# Redesigning a nanobody against a Cellvibrionales heavy metal-binding domain-containing protein

The target was a heavy metal-binding domain-containing protein from Cellvibrionales.

Target sequence: MPFITDAQFADRTILRTIGVVQGSTVRSKSLPAELSSDHVTLPGAELVTFTADLSEARSQAVDRMKIQAFIQGANAVVSTHFNTSMIDLGATEILVYGTAVIVASPTI

Starting nanobody sequence: QVQLVESGGGSVQAGGSLRLSCAASGSTFSDLLLGWYRQAPGKQRELVAAIFSSGITYYADFVKGRFTISRDNAKNTVYLQMNSLKPEDTAVYYCKAVLLVLRLGETRSDYWGQGTQVTVSS

Structure prediction before any mutation:
Amino acid sequence: MPFITDAQFADRTILRTIGVVQGSTVRSKSLPAELSSDHVTLPGAELVTFTADLSEARSQAVDRMKIQAFIQGANAVVSTHFNTSMIDLGATEILVYGTAVIVASPTI
Amino acid sequence: QVQLVESGGGSVQAGGSLRLSCAASGSTFSDLLLGWYRQAPGKQRELVAAIFSSGITYYADFVKGRFTISRDNAKNTVYLQMNSLKPEDTAVYYCKAVLLVLRLGETRSDYWGQGTQVTVSS
Repeated sequence: MPFITDAQFADRTILRTIGVVQGSTVRSKSLPAELSSDHVTLPGAELVTFTADLSEARSQAVDRMKIQAFIQGANAVVSTHFNTSMIDLGATEILVYGTAVIVASPTI
Repeated sequence: QVQLVESGGGSVQAGGSLRLSCAASGSTFSDLLLGWYRQAPGKQRELVAAIFSSGITYYADFVKGRFTISRDNAKNTVYLQMNSLKPEDTAVYYCKAVLLVLRLGETRSDYWGQGTQVTVSS
């Protein structure tokens, strides 16, 4: 199921607007963030474990949004937005939302 | 036009297993998003599981690892393996498909099977 941040596809026509769809996940901050290396660690170095976790969380939120679109009979999502929020107890929410639509490819 | 035919329903005792099948025709199978729904008498139809052509799967919270959705692209078939069945799983199970690829002039993106009855006795 394709999803885009723009309101329109370049190569497809929106036949019907269905409605808002969303997906979210909440992740614990309690990941082991042991910075065990003092060897030439530059300021601003990537926190690889956090990058991997947040990337997985975004993918999960997107999949949950796509499932809501599937429930509604949509085949695409447009006007997609991502939001990352800190909530109580140091948990992080990843939210994605967009507009579920039915699209068709133009006749060539 | 997509056609969906469910099979594999029946009666089992609690703790038993069933495997549902949904054979799809009338479209390229890789262009289908497929899912299983269920409807108990007097209740709303609810999503049980879905599988995308990429192999990504979704399960409703009530599944709790008891069910497994899979697809066989060679047979144009999606399966729902149901283990550790409970009386509350008693419902009509429906296959649903959503078309990823529509042509201009096509207005229908989703299709349903006729359903298969699952009955779980205590």

All structures and effects on binding described here were computed, not measured.

## G35E+L102A

Taken as a pair, G35E+L102A (numbered sequentially along the chain) was predicted to strongly disfavor binding. In the starting nanobody, G35 in CDR1 grazed target F70, while L102 in CDR3 lay against target I102 and A104 and formed a backbone hydrogen bond with target S105.

The variant could not be placed reliably on the target. A charge beside an aromatic ring or the loss of leucine's bulk could have been responsible. The starting sequence remained the working design.

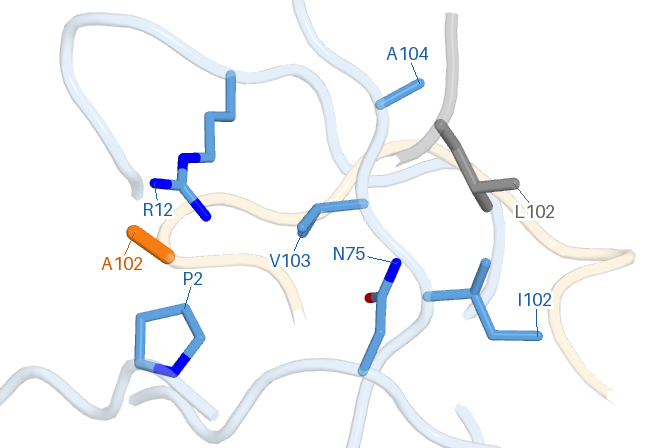
L102A overlaid on the earlier pose near target I102 and A104, with the old side chain gray, the new one orange and target residues blue. The close-ups each come from a single predicted structure, whose polar contacts are dashed; the text counts only contacts that most of the models share.

## S109L

The computed verdict on S109L was reduced binding. S109 in CDR3 had hydrogen-bonded to the backbone of target G73 and rested against target I102. No dependable pose emerged, but leucine lacks the hydroxyl that probably secured this spot.

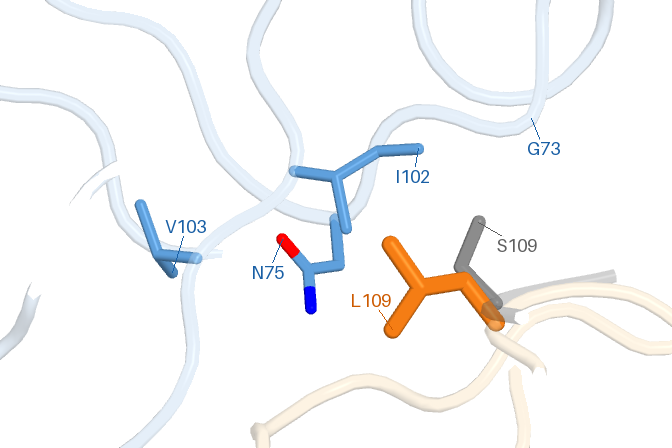
S109L overlaid on the earlier pose near target G73 and I102.

## S109G

Against the working design, the predicted outcome for S109G was a large loss, again with no reliable pose. Both a larger and a smaller residue had now fared worse, suggesting that serine's hydrogen bond mattered more than size alone.

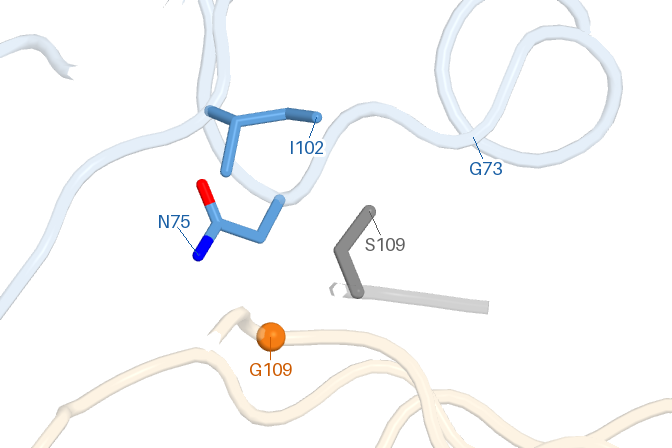
S109G beside target G73, N75 and I102.

## Y58K+L100K

Our calculations indicated that Y58K+L100K strongly disfavored complex formation. Y58 in CDR2 had leaned on target I67, and L100 in CDR3 had brushed target M1, P2 and N75. The new contacts were uncertain, but either lysine may have brought charge into largely nonpolar surroundings.

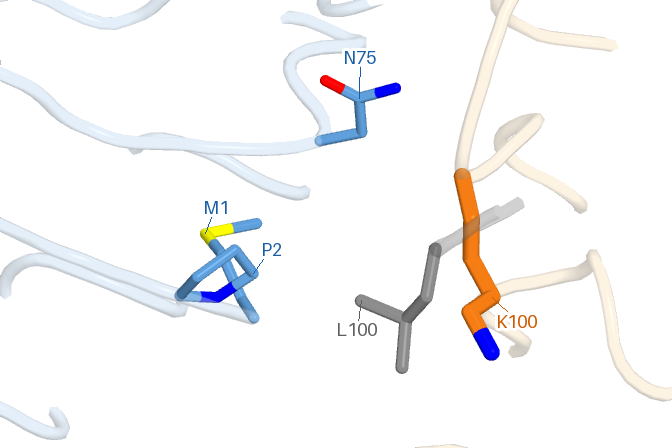
L100K beside target M1, P2 and N75.

## F52R

On its own, F52R was predicted to weaken binding sharply. F52 in CDR2 had covered K66 and I67 on the target helix. The variant found no convincing pose, perhaps because it traded a flat hydrophobic ring for a positive charge next to a target lysine.

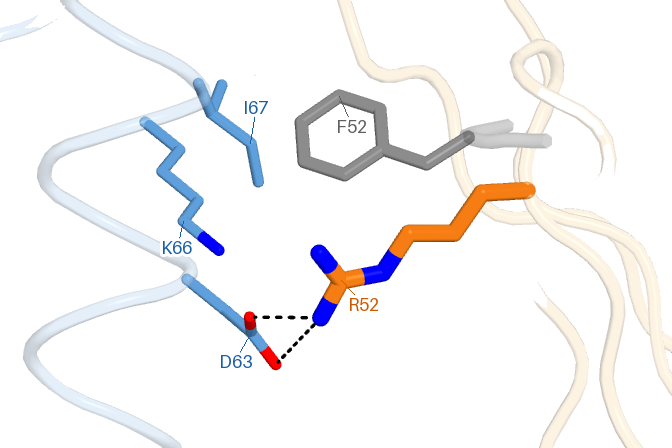
F52R beside target D63, K66 and I67.

## L104F

The modelled verdict on L104F was weaker binding. L104 in CDR3 had only skimmed target S105, and the variant's placement was uncertain, so the contacts did not explain the loss.

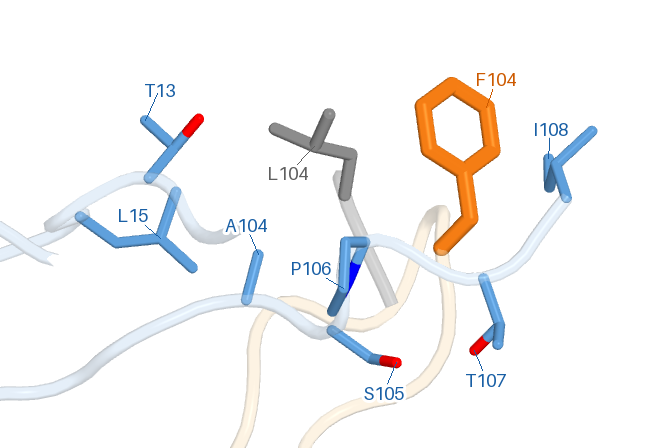
L104F beside target A104, S105 and P106.

## R103L

Relative to the working design, R103L brought a large loss in predicted binding. R103 in CDR3 had made only glancing contact with target A104 and S105. With no trustworthy pose for the variant, the cause stayed unclear.

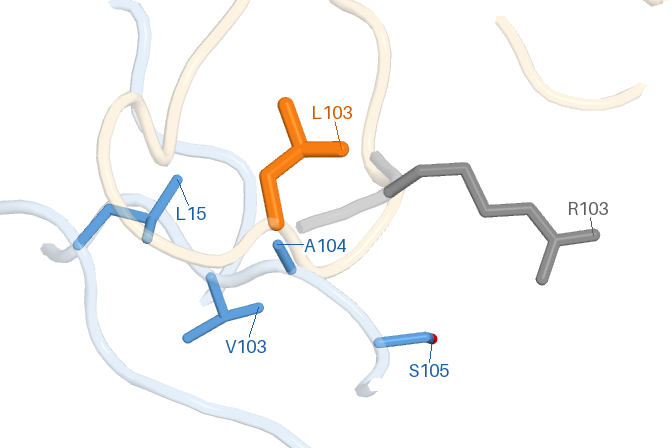
R103L overlaid on the earlier pose near target A104 and S105.

## R103Q+T107N

Calculations indicated that R103Q+T107N strongly disfavored the complex and left its pose unresolved. Like R103, binder T107 had sat at the margin, just reaching target R16. Such faint contacts did not account for the result, and neither change could be singled out.

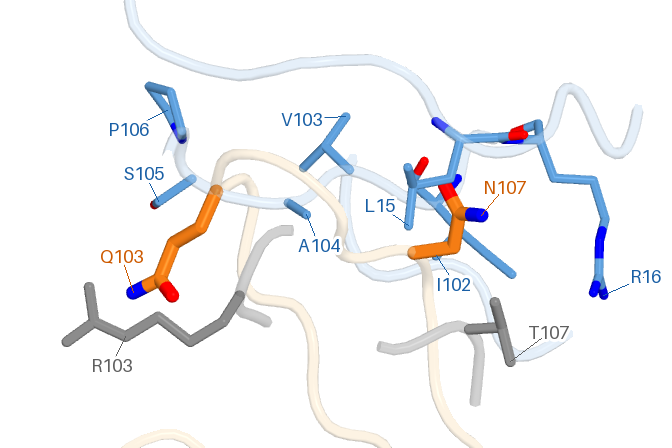
R103Q+T107N overlaid on the earlier pose near target R16, A104 and S105.

## R103S

Taken alone, R103S was predicted to impair binding greatly, and it gave no reliable pose. Neither a hydrophobic nor a small polar residue had stood in for arginine. It may have helped shape CDR3, although its target contacts could not show that.

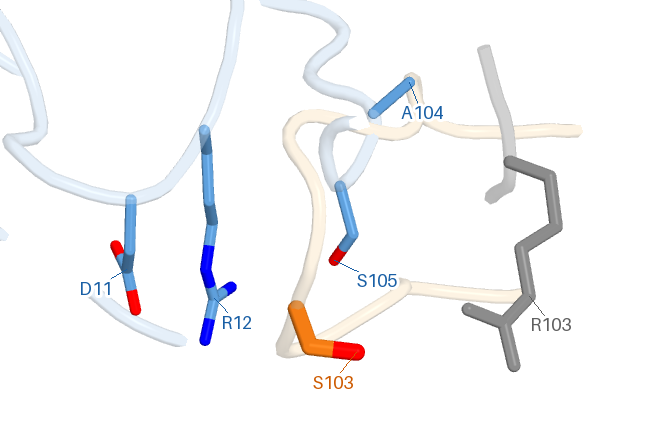
R103S overlaid on the earlier pose near target D11, A104 and S105.

## K96V

The computed verdict on K96V was greatly reduced binding. K96 in CDR3 had lain along target F70 and hydrogen-bonded to the backbone of target F70 and I71. The new pose was uncertain, but valine's short side chain cannot donate hydrogen bonds, which likely cost the binder an anchor.

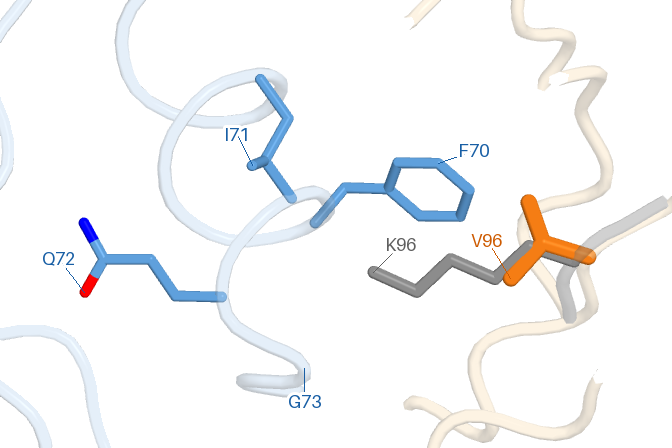
K96V overlaid on the earlier pose near target F70 and I71.

## L104G

Compared with the working design, the predicted outcome for L104G was a heavy loss, with no settled pose. Leucine's light touch on target S105 offered little explanation. Since phenylalanine had also fared worse, the loop may have depended on leucine's particular shape.

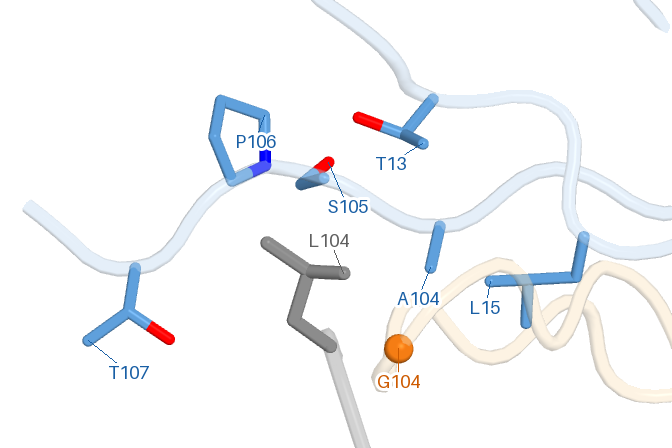
L104G overlaid on the earlier pose near target A104, S105 and P106.

## L33I

Our calculations indicated that L33I strongly disfavored association. L33 in CDR1 had nestled against target M1 and F70, whereas the variant could not be placed with confidence. Isoleucine branches closer to the backbone, which may have fitted poorly among the neighboring side chains.

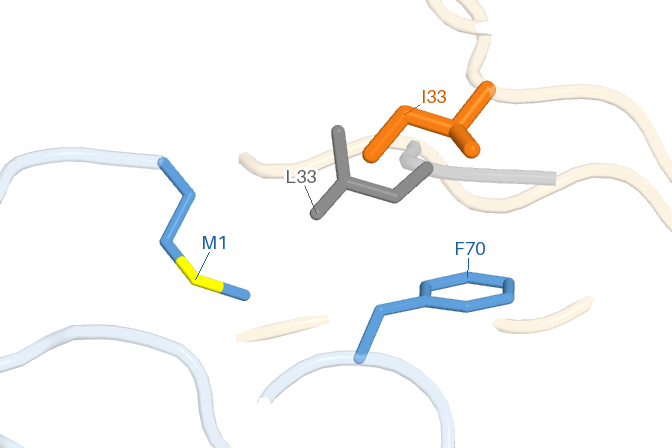
L33I beside target M1 and F70.

## L99I

By itself, L99I was predicted to favor binding, and this variant became the working design. Position 99 in CDR3 hydrogen-bonded through its backbone to target N75 both before and after. The new contact appeared farther along the loop, where binder L104 settled against target A104. Isoleucine restricts backbone motion, so it may have helped indirectly by positioning CDR3.

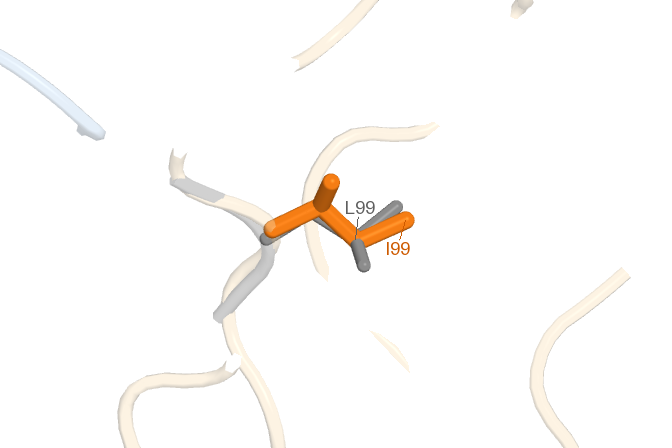
L99I, with no target residue near enough to be drawn.

## S53N+I56W

The modelled verdict on S53N+I56W was improved binding, and both CDR2 changes joined the working design. Binder I56 had rested against target D63. W56 kept that contact, added a hydrogen bond to the same aspartate and reached target I67. Elsewhere, binder L100 gained contact with target P2, while binder V98 drew away from target G73.

Tryptophan offers a broad ring and an NH donor, a plausible match for a helix that displays an acid beside a hydrophobic residue. Binder position 53 made no steady target contact in either form, but neither change was tested alone.

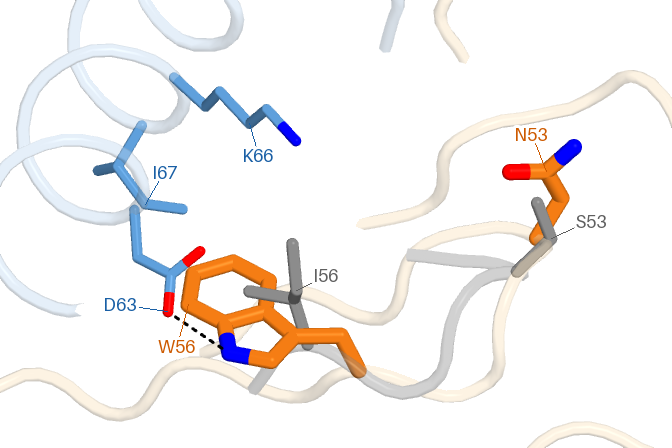
S53N+I56W with target D63, K66 and I67.

## G35S+F52I

Against the updated working design, the predicted outcome for G35S+F52I was a large loss, and the pair was dropped. Binder F52 had by then spanned target K66, I67 and F70, and binder G35 still grazed that same F70. No reliable pose emerged. Losing the ring at 52 or crowding the space at 35 were both plausible causes.

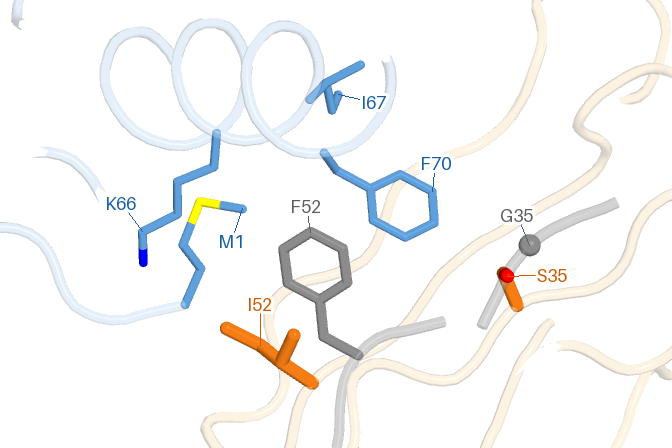
G35S+F52I beside target K66, I67 and F70.

## F52W+S109Q

Calculations indicated that F52W+S109Q strongly disfavored complex formation, so the working design stood. The new contacts could not be established. Tryptophan may have been too large for phenylalanine's place on the target helix, or glutamine too long to reproduce serine's hydrogen bond to target G73.

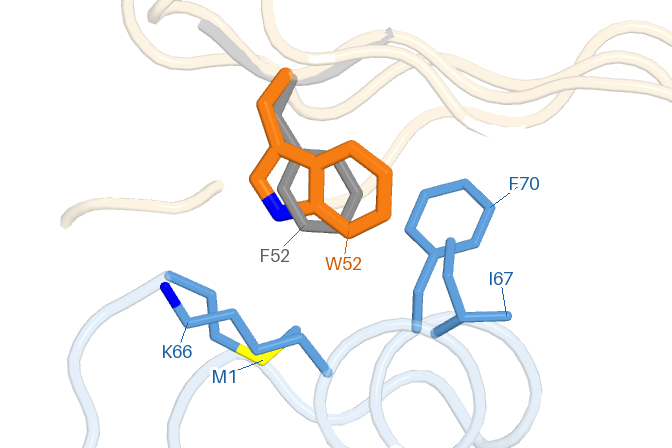
F52W overlaid on the earlier pose near target K66, I67 and F70.

## L33I+V98L

Taken together, L33I+V98L was predicted to favor binding, and both changes were kept. Binder I33 touched target M1 and F70, as leucine had. In CDR3, V98 had met target F70 and N75, whereas the longer L98 lay across target F70, G73 and A74. Some contacts lapsed: binder F52 with target F70, binder L100 with target P2, and binder D110 with target G73.

L33I alone had caused a large predicted loss in the starting sequence, so its effect seemed to depend on context. Positions 33 and 98 both bordered target F70 and may have fitted around it jointly, although V98L was never tested alone and the earlier retained changes could also have contributed.

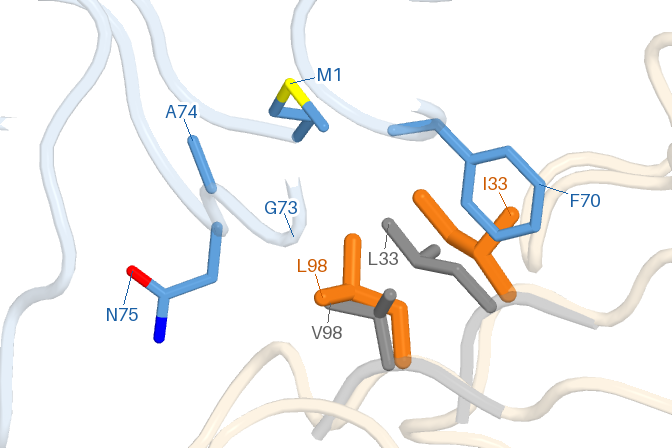
L33I+V98L beside target M1, F70, G73 and A74.

## The design with L33I+S53N+I56W+V98L+L99I

The best design overall carried these five changes. Its interface was modelled with confidence, and its predicted binding was far better than that of the starting nanobody.

Final sequence: QVQLVESGGGSVQAGGSLRLSCAASGSTFSDLILGWYRQAPGKQRELVAAIFNSGWTYYADFVKGRFTISRDNAKNTVYLQMNSLKPEDTAVYYCKALILVLRLGETRSDYWGQGTQVTVSS

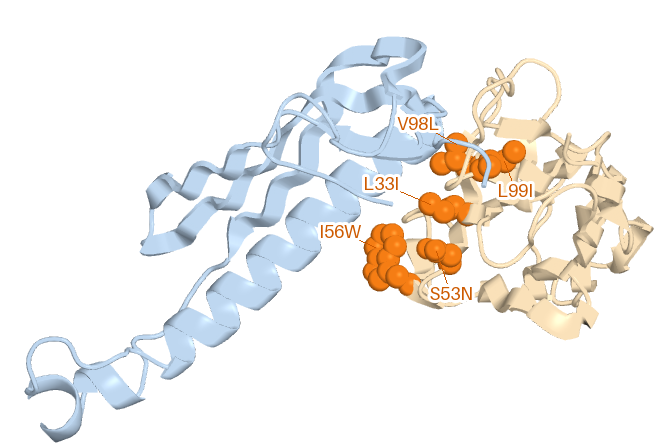
The final complex, with the target pale blue, the binder pale orange and side chains that differ from the start as orange spheres.

## What this target wanted from a binder

The predictions favored a closely fitted, largely hydrophobic surface over the target helix. Binder I33, Y37, A50 and L98 gathered around target F70, binder L47 met target I71, and the rings of binder F52 and Y58 covered target I67. Hydrogen-bonding side chains complemented this patch: tryptophan at 56 for target D63, lysine at 96 for the backbone of target F70 and I71, and serine at 109 for the backbone of target G73.

Along CDR3, the predictions favored aliphatic residues with backbones positioned to bond to the target. Binder I99 bonded to target N75, while binder L102 and L104 lay against target A104 and paired with the backbone of target S105. Arginine at 103 was preferred despite making little contact.

The predictions argued against replacing binder F52, K96, R103, L104 or S109. Additional side-chain bulk at 35, lysines at 58 and 100, and alanine at 102 also looked unfavorable, though these were tested only in pairs. The favored changes were mostly modest reshaping of hydrophobic side chains, plus a larger hydrogen-bonding ring at 56, and isoleucine at 33 was favored only in a design that also carried leucine at 98.